The target is a single-stranded DNA-binding protein from leotiomyceta, possibly just one domain of it.

Target sequence: MSAFLLRRALPVSARAFSTSSRASTFAKITLVGRLGDSPEVVPTSTGSEILRYNVATNSGPRDNQKTNWFRVTSFTPEGPQRDFIAGLEKGTLVYVEGSAEMNQYTDSEGKPRTALSIVQQRLDVLARKPKE

Starting binder sequence: SHARNVRRAGRLLRKFVKSPEEFQQAAVFLIQNFPQYREPLIELLRQGADPDDLPGAIDNLMKLVGKDPEMVEALIEFAQEKLAEQQ

Backbone model:
């Protein structure tokens, strides 16, 4: 029994990141835009919860503006910060930083599609929704 | 001169910024174009632009912007463009 317990010595790195500390690649995105709706609490298969929200930005010339929609996922753990994010209202002006991924999926017709996916690393509220 | 440009930027902002929303547009423009200053710019936006003291908000922005001639010049061009759009 002693040898078995000795094998449970302190872990060398209980929180080792999945990547090497050398020469990793990345994609990062920064957004300033308005929330399309309040962030949604989404349960995962493991019983934990994540937040999802859309950020709208406008681009193009003044007389032909286009709205761009960016879906953002937050893994902020349960606590005051997650409650703060989940309580944000539609139209809130936010500054968001996140990692960007291009995720493949198959649509309802069986066709392969690609979507931009953003994992939030930072969110700041810049302003409430504008007065009407 | 840089000092002259700082005064000019301040005058143009006072003409353009008539609401908190226009102050936000100016600050967001600077965040987009000068990301090295994003932290103090975000902080200015968090403090907000009091609708009853827009000149105070503009003064606080100009204290930051006045440190960098490139920001001052960009802000002049931005404000001139926005004022031209209002005509």
């Amino acid at each position: 029994m002693s040898a078995f317990l000795l094998r449970r010595a302190l872990p060398v790195s209980a929180r080792a990141f999945s990547t090497s500390s050398r020469a990793s690649t990345f994609a990062k995105i920064t957004l300033v835009g308005r929330l399309g709706d309040s962030p949604e609490v989404v349960p995962t298969s493991t019983g934990s919860e994540i937040l999802r929200y859309n950020v709208a930005t406008n681009s193009g010339p003044r007389d032909n503006q286009k709205t761009n929609w960016f879906r953002v996922t937050s893994f902020t753990p349960e606590g005051p910060q997650r409650d703060f994010i989940a309580g944000l209202e539609k139209g809130t002006l936010v500054y968001v930083e996140g990692s960007a991924e291009m995720n493949q999926y198959t649509d309802s017709e069986g066709k392969p599609r690609t979507a931009l996916s953003i994992v939030q690393q930072r969110l700041d509220v810049l302003a409430r929704k504008p007065k009407e | 001169s840089h000092a002259r440009n700082v005064r000019r930027a301040g005058r143009l902002l006072r003409k353009f910024v008539k609401s908190p929303e226009e102050f936000q547009q100016a600050a967001v423009f600077l965040i987009q174009n000068f990301p090295q200053y994003r932290e103090p710019l975000i902080e200015l936006l968090r403090q907000g632009a009091d609708p009853d003291d827009l000149p105070g908000a503009i003064d606080n922005l100009m204290k930051l912007v006045g440190k960098d001639p490139e920001m001052v010049e960009a802000l002049i061009e931005f404000a001139q463009e926005k004022l031209a759009e209002q005509q």

All structures and effects on binding described here are computed predictions, not laboratory measurements.

## Trial 1: R46D

R46, on the binder's third helix, forms a salt bridge with target D124. Would the R46D variant be expected to hurt the binder's grip on the target?

Result: Yes, it is predicted to weaken binding. The variant cannot be placed reliably on the target. Aspartate puts a negative charge where a positive one paired with D124, so attraction probably turns into repulsion. The starting binder remains the working design.

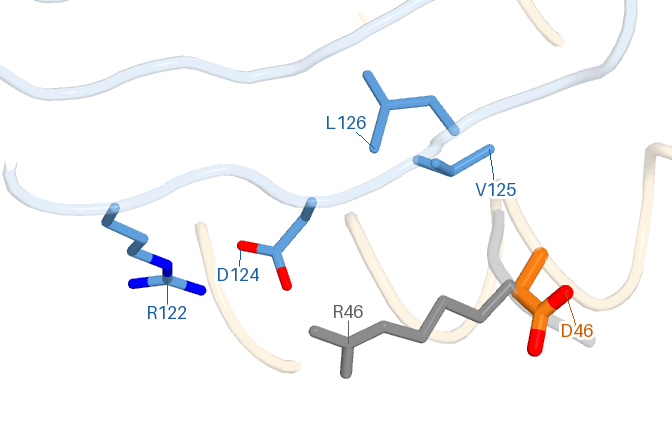
R46D overlaid on the earlier pose near target R122, D124, V125 and L126, with the old side chain in gray, the new one in orange and target residues in blue. In every panel, a dashed line is a polar contact in that particular model; the text counts only contacts that most of the models share.

## Trial 2: R46Q

R46Q replaces the same arginine, the partner of target D124, with a neutral amide. How would you characterise its predicted effect on binding?

Result: Favourable: modelled binding improves. Q46 gives up the salt bridge but hydrogen bonds to the backbone of target V125 and rests against L126. An amide suits an exposed strand backbone, and these contacts may more than repay the lost charge pair. R46Q joins the working design.

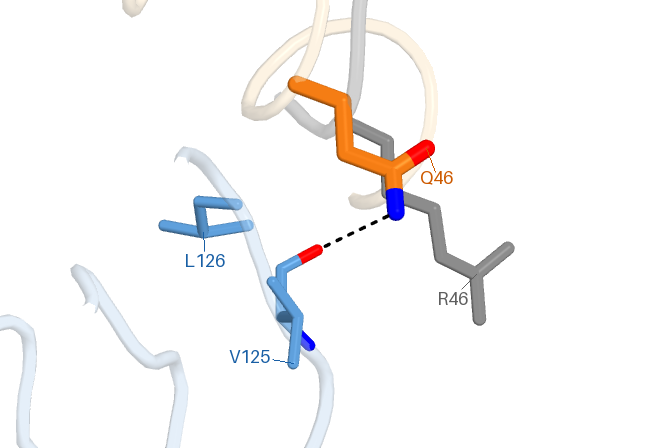
R46Q beside target V125 and L126, with the old binder overlaid on the new pose.

## Trial 3: I42E

Binder I42, one turn earlier on helix 3, lies against target Y95, R122 and D124. Does I42E disrupt the predicted association with the target?

Result: Yes, the computed association is severely disrupted, and no dependable pose emerges. Although glutamate might pair with R122, it would also bring a negative charge up to D124 and take away nonpolar cover from the Y95 ring. Those costs probably dominate. I42 stays.

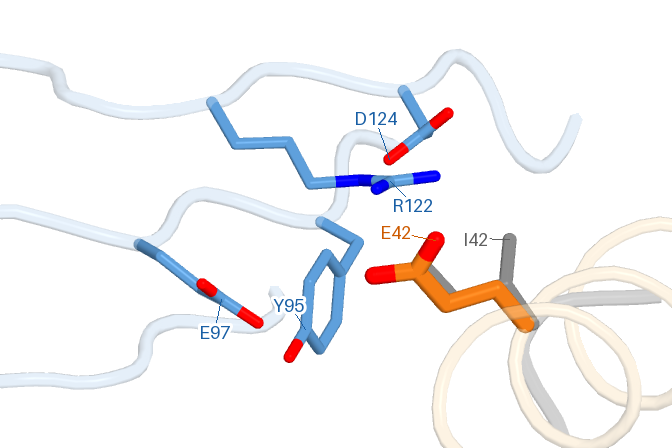
I42E overlaid on the earlier pose among target Y95, E97, R122 and D124.

## Trial 4: A49I

Binder A49, further along helix 3, only grazes target L93, L126 and A127. Does A49I weaken or strengthen predicted binding?

Result: Neither; modelled binding is about steady. Despite its greater size and the nonpolar residues nearby, I49 makes no lasting contact with the target. The position seems too peripheral for this extra bulk to help, and the edit is not kept.

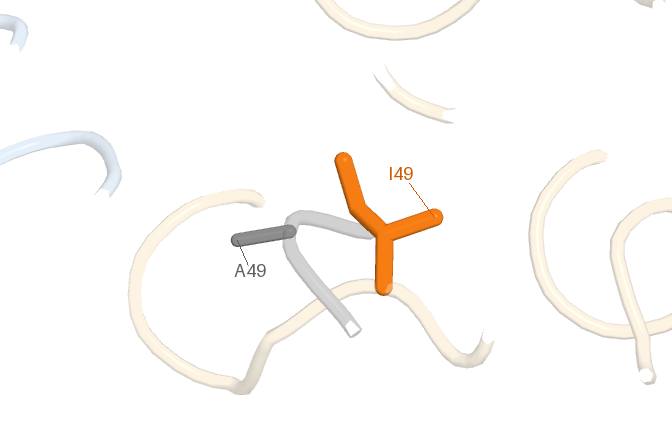
A49I with the old binder overlaid on the new pose and no target residue near enough to draw.

## Trial 5: E39K

Binder E39, on helix 3, forms a salt bridge with target R122. Would the E39K variant be expected to loosen the binder's hold?

Result: Yes, it is predicted to weaken binding greatly. K39 finds no stable partner on the target. Reversing the charge removes the salt bridge and probably adds repulsion from R122, which suggests that this charge pair is an important anchor. The working design keeps E39.

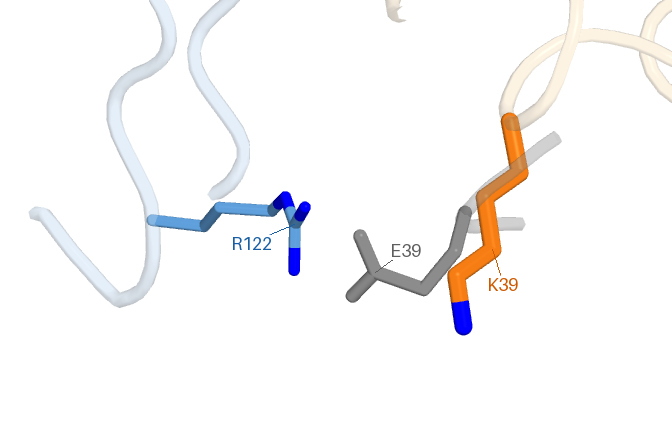
E39K beside target R122.

## Trial 6: Q32L, R38H and E39K

Binder Q32, on helix 2, brushes target T30. On helix 3, R38 forms a salt bridge with target E97 while lying near the positive K28 and R122, and E39 pairs with R122. What is the predicted effect of Q32L, R38H and E39K together?

Result: Strongly unfavourable: modelled binding suffers, with no trustworthy pose. E39K was already very damaging alone and could account for this. Histidine, shorter and mostly neutral, is also unlikely to replace arginine opposite E97, but its share and leucine's cannot be separated. None is kept.

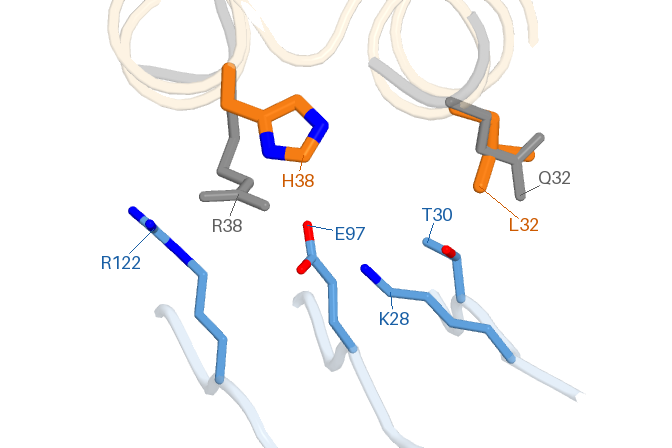
R38H and Q32L overlaid on the earlier pose near target K28, T30, E97 and R122.

## Trial 7: R38M, L45M and Q46H

On the binder's helix 3, R38 pairs with target E97, L45 nestles against target Y95 and L126, and Q46 touches L126 and bonds to the V125 backbone. Do R38M, L45M and Q46H disrupt the predicted association?

Result: Yes, it is badly disrupted, and the modelled placement becomes uncertain. Methionine at 38 cannot form a salt bridge, methionine at 45 is more flexible than leucine, and histidine may miss the backbone that glutamine reached. Any of these could contribute. The working design is unchanged.

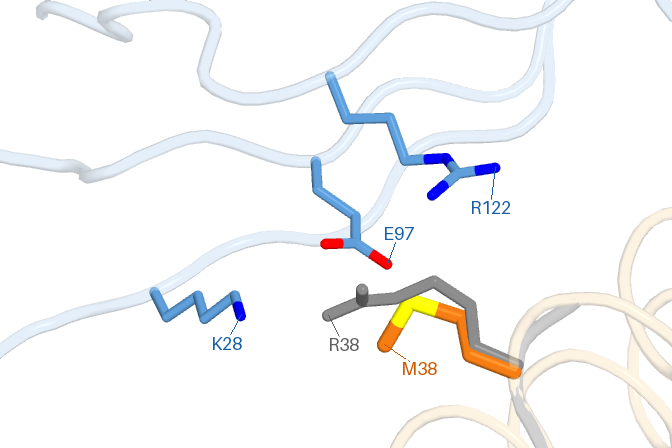
R38M overlaid on the earlier pose near target K28, E97 and R122.

## Trial 8: R38A

Binder R38 has mixed surroundings, attracted to target E97 but close to the like charges of K28 and R122. Does trimming it with R38A weaken or strengthen predicted binding?

Result: It greatly weakens predicted binding, leaving no reliable pose. This edit isolates position 38, and it suggests that the long side chain and its bridge to E97 are worth much more than any relief from nearby positive charge. R38 stays.

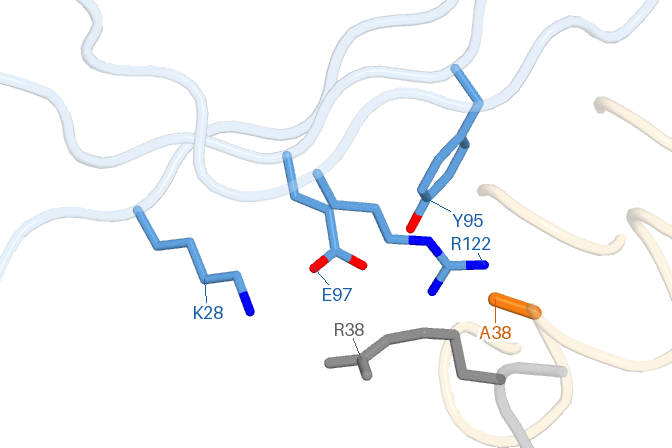
R38A near target K28, Y95, E97 and R122.

## Trial 9: Q24N, L45F and Q46F

Binder Q24, on helix 2, leans on target V32. L45 contacts target Y95 and L126, while Q46 meets L126 and the V125 backbone. Would a variant with Q24N, L45F and Q46F be expected to hurt the binder's grip?

Result: Yes, predicted binding falls sharply, and the binder has no convincing placement. The F46 side chain cannot make glutamine's hydrogen bond, two new rings may crowd L126, and the shorter N24 may fall short of V32. The cause cannot be narrowed to one edit, and all are dropped.

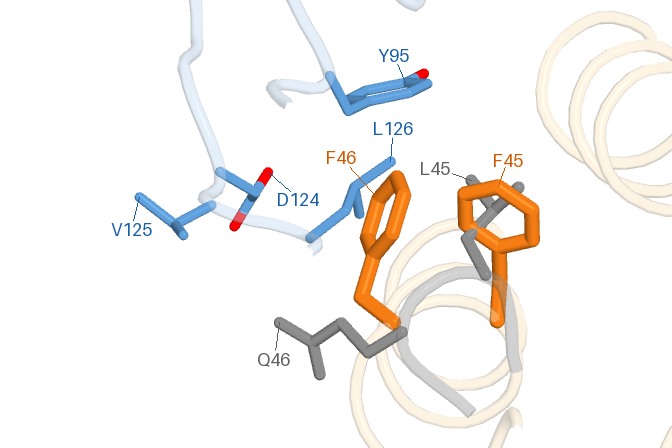
Q46F and L45F overlaid on the earlier pose near target Y95, D124, V125 and L126.

## Trial 10: V28R

Binder V28, on helix 2, sits against target T30. How would you characterise the effect of V28R on predicted binding?

Result: Very unfavourable: computed binding suffers, and no credible pose is found. Valine is compact enough to lie close to the target's strand. Arginine is long and charged, and probably finds neither room nor an acidic partner at this spot. V28 is retained.

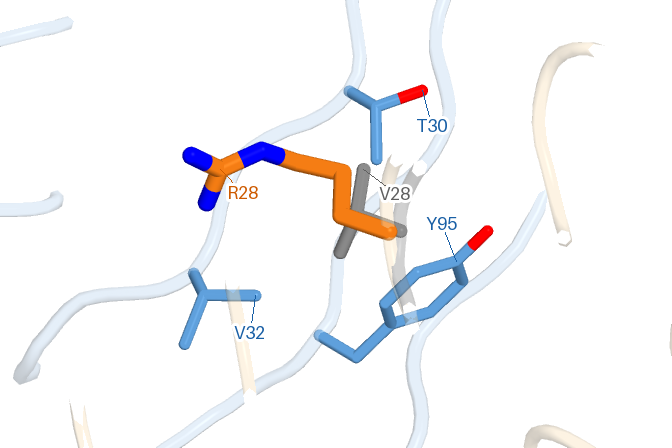
V28R overlaid on the earlier pose near target T30, V32 and Y95.

## Trial 11: Q32E

Binder Q32, one turn further along helix 2, makes only glancing contact with target T30. Does Q32E disrupt the predicted association?

Result: No, association is predicted to be promoted. E32 forms a hydrogen bond with T30. Glutamate has nearly the same reach as glutamine, but its carboxylate is a stronger acceptor for a threonine hydroxyl, which plausibly explains the gain. The working design now carries Q32E and R46Q.

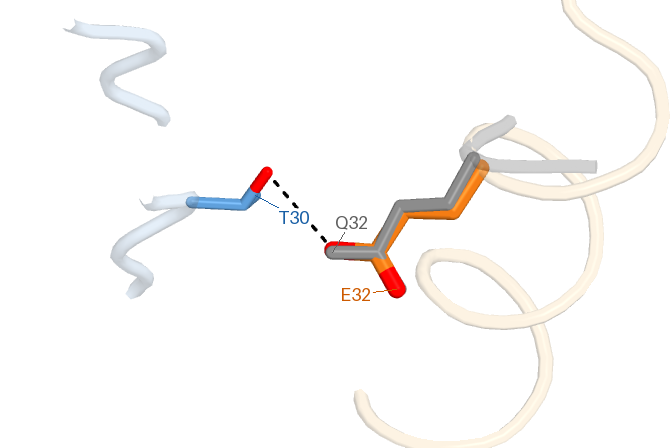
Q32E beside target T30.

## Trial 12: I58M

Binder I58 lies on helix 4 and has no persistent contact with the target. Does I58M weaken or strengthen modelled binding?

Result: Neither; predicted binding stays about the same. M58 is likewise out of contact. Exchanging one nonpolar side chain for another of similar size, away from the interface, probably leaves the binding face as it was. The edit is not carried forward.

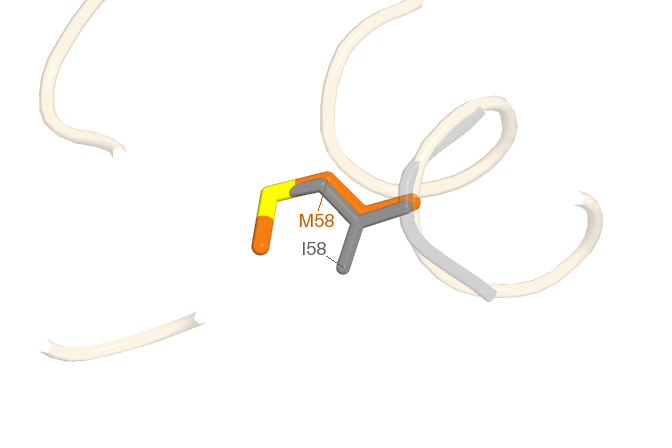
I58M, with no target residue near enough to draw.

## Trial 13: S19M, Q46R and A79L

Binder S19, in a loop, skims target R62. Q46 bonds to the backbone of target V125 and touches L126, and A79, on helix 5, has no regular target contact. Would S19M, Q46R and A79L be expected to hurt the binder's grip?

Result: No, together they are predicted to improve it. R46 regains the salt bridge to D124 and also keeps the V125 bond and L126 contact, which it lacked in the starting design. M19 still only skims R62, L79 stays out of contact, and binder E22 loses a salt bridge to R62.

Arginine's combined contacts offer the most visible explanation, but the other edits may act indirectly, so none can take sole credit. All three enter the working design.

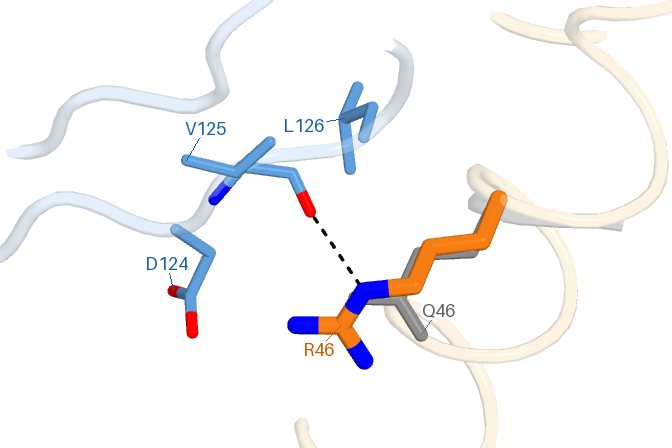
Q46R beside target D124, V125 and L126.

## Trial 14: A74G

Binder A74, on helix 5, makes no sustained contact with the target. What effect is A74G predicted to have on binding?

Result: Strongly unfavourable: modelled binding suffers and the pose becomes unreliable. No lost target contact explains this. Glycine favours a helix much less than alanine does, so the edit may unsettle the fold that supports the binding face. A74 stays.

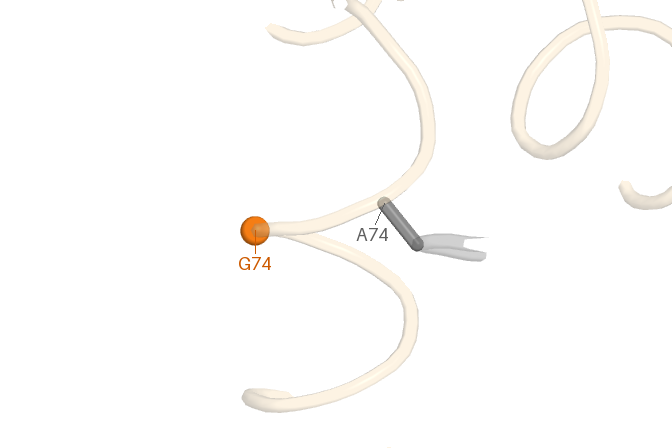
A74G overlaid on the earlier pose, with no target residue near enough to draw.

## Trial 15: E21Q, I31L and E32D

On the binder's helix 2, E21 has no steady partner, I31 rests on target Y95, and E32 hydrogen bonds to target T30. Do E21Q, I31L and E32D disrupt the predicted association?

Result: Yes, the computed association is heavily disrupted. Yet L31 still meets Y95, D32 still bonds to T30, and Q21 grazes target N58 and Q65. Binder K18 and E22 even gain contacts with target R62, by packing and a salt bridge respectively.

These contacts do not explain the loss. Altered shape at 31 or shorter reach at 32 might strain the fit, but neither is tested alone. The edits are set aside.

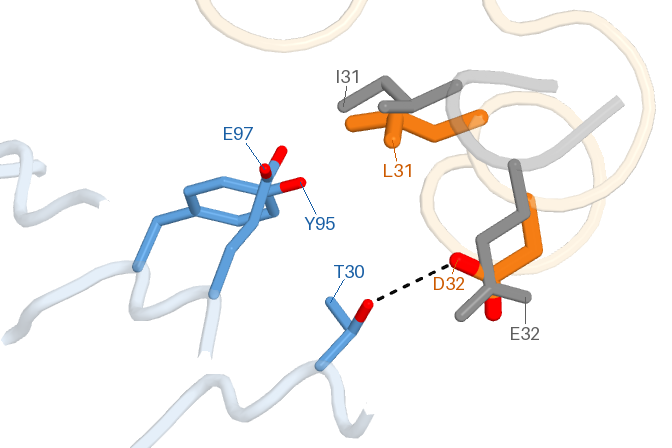
I31L and E32D near target T30, Y95 and E97.

## Trial 16: M19Q, R38F and L45A

Binder M19 lightly touches target R62. R38 pairs with target E97 and lies against R122, near K28, while L45 covers target Y95 and L126. Do M19Q, R38F and L45A weaken or strengthen predicted binding?

Result: They weaken it substantially in the model, and the binder shifts position. F38 contacts Y95 and R122 but cannot pair with E97, and binder E39 loses its bridge to R122. A45 scarcely reaches L126, and Q19 loses touch with the target. The new aromatic packing apparently cannot offset the combined loss of charge pairs and leucine's bulk. None is adopted.

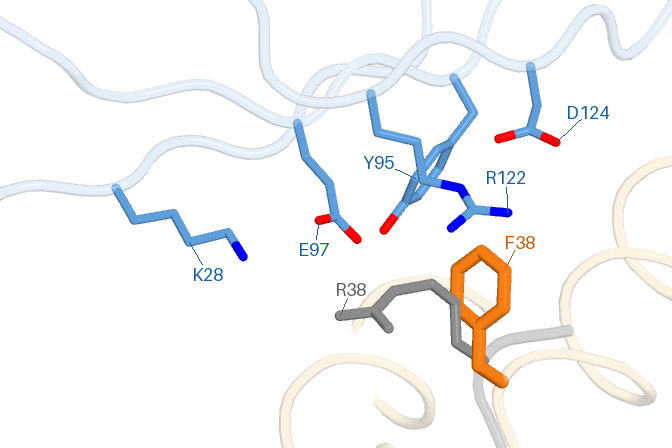
R38F among target K28, Y95, E97, R122 and D124.

## Trial 17: Q24Y, E32L and R46F

Binder Q24 rests on target V32, E32 bonds to target T30, and R46 engages target D124, L126 and the V125 backbone. Would Q24Y, E32L and R46F be expected to loosen the binder's hold?

Result: Yes, they are predicted to weaken binding severely, with no secure pose. Leucine and phenylalanine side chains cannot supply the polar bonds of E32 and R46, so both helices probably lose an anchor. The separate effect of Y24 is unknown. The working design stands.

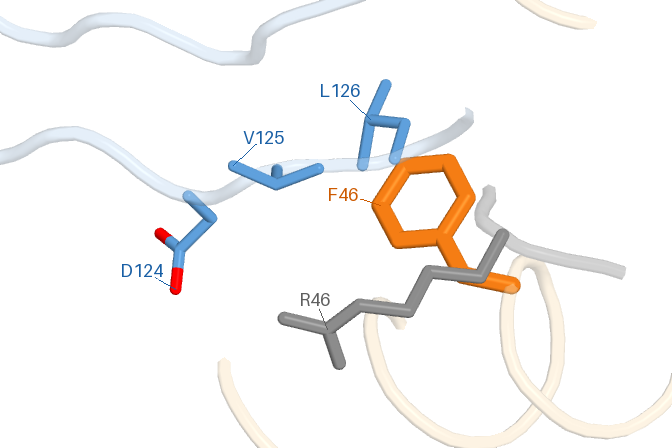
R46F overlaid on the earlier pose near target D124, V125 and L126.

## Trial 18: R46W

Binder R46 combines a salt bridge to target D124, a hydrogen bond to the V125 backbone and packing against L126. How would you characterise the predicted effect of R46W alone?

Result: Highly unfavourable: modelled binding suffers. W46 still lies against L126 and bonds to that residue's backbone, but the D124 and V125 interactions are gone and the binder moves. The broad, rigid ring probably cannot fit where the slender arginine or glutamine does. R46 is kept.

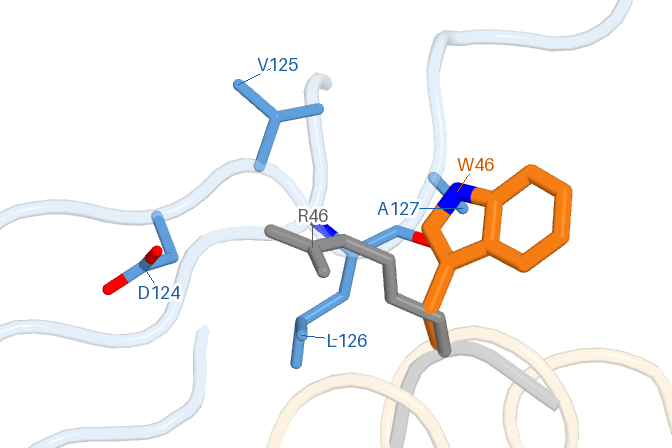
R46W beside target D124, V125, L126 and A127.

## Trial 19: L13F, Q24E and G56E

Binder L13, on helix 1, and G56, on helix 4, have no steady target contacts, while Q24 lies against target V32. Do L13F, Q24E and G56E disrupt the predicted association?

Result: Yes, the modelled association is greatly disrupted. E24 still meets V32, and F13 and E56 remain out of contact, so the contacts give no clear explanation. A charge beside nonpolar V32 could be costly, or the other edits could disturb the binder's fold. None is carried forward.

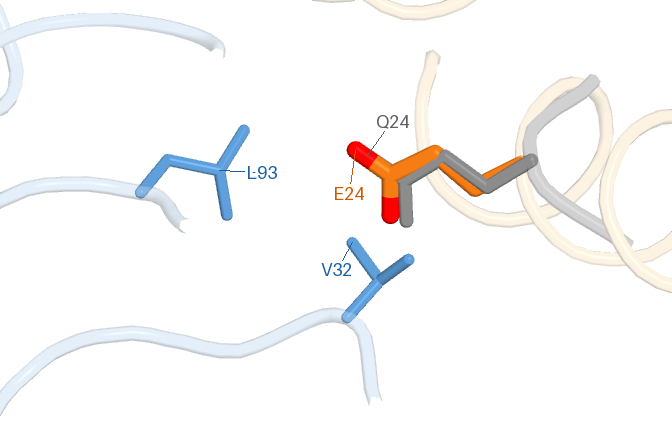
Q24E near target V32 and L93.

## The final design

The best design overall is the working design from trial 13. It differs from the start by S19M, Q32E and A79L, with position 46 back to arginine. Its predicted binding is far better than the starting binder's, and its interface is modelled with confidence.

Final binder sequence: SHARNVRRAGRLLRKFVKMPEEFQQAAVFLIENFPQYREPLIELLRQGADPDDLPGAIDNLMKLVGKDPEMVEALIEFLQEKLAEQQ

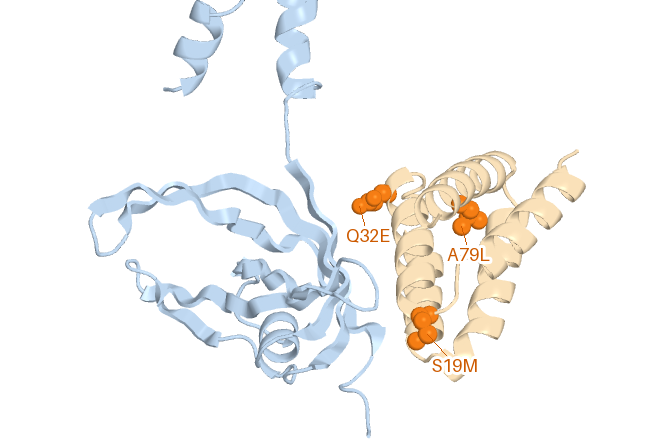
The whole final complex, with the target in pale blue, the binder in pale orange and side chains that differ from the start as orange spheres.

## What this target wants from a binder

The predictions favour helices 2 and 3 lying across the target's strands, with nonpolar packing flanked by matched charges. Binder I31, I42 and L45 gather around target Y95, with L45 also covering L126. The evidence for a nonpolar side chain is most direct at 42, since 31 and 45 change only alongside other edits.

On helix 3, the predictions favour arginine at 38 for target E97 and glutamate at 39 for target R122. Position 46 is best served by a long, flexible hydrogen bond donor that reaches the V125 backbone and lies against L126. Glutamine does this, and arginine can also pair with D124. On helix 2, they favour a compact valine at 28 and a glutamate at 32, both meeting target T30. Q24 rests on target V32, though its importance is never isolated.

The predictions argue against reversing the charge at 39 or 46, stripping the side chain from 38, placing glutamate at 42 or arginine at 28, and putting a bulky aromatic ring at 46. They also disfavour glycine at 74, a reminder that a residue need not touch the target to matter.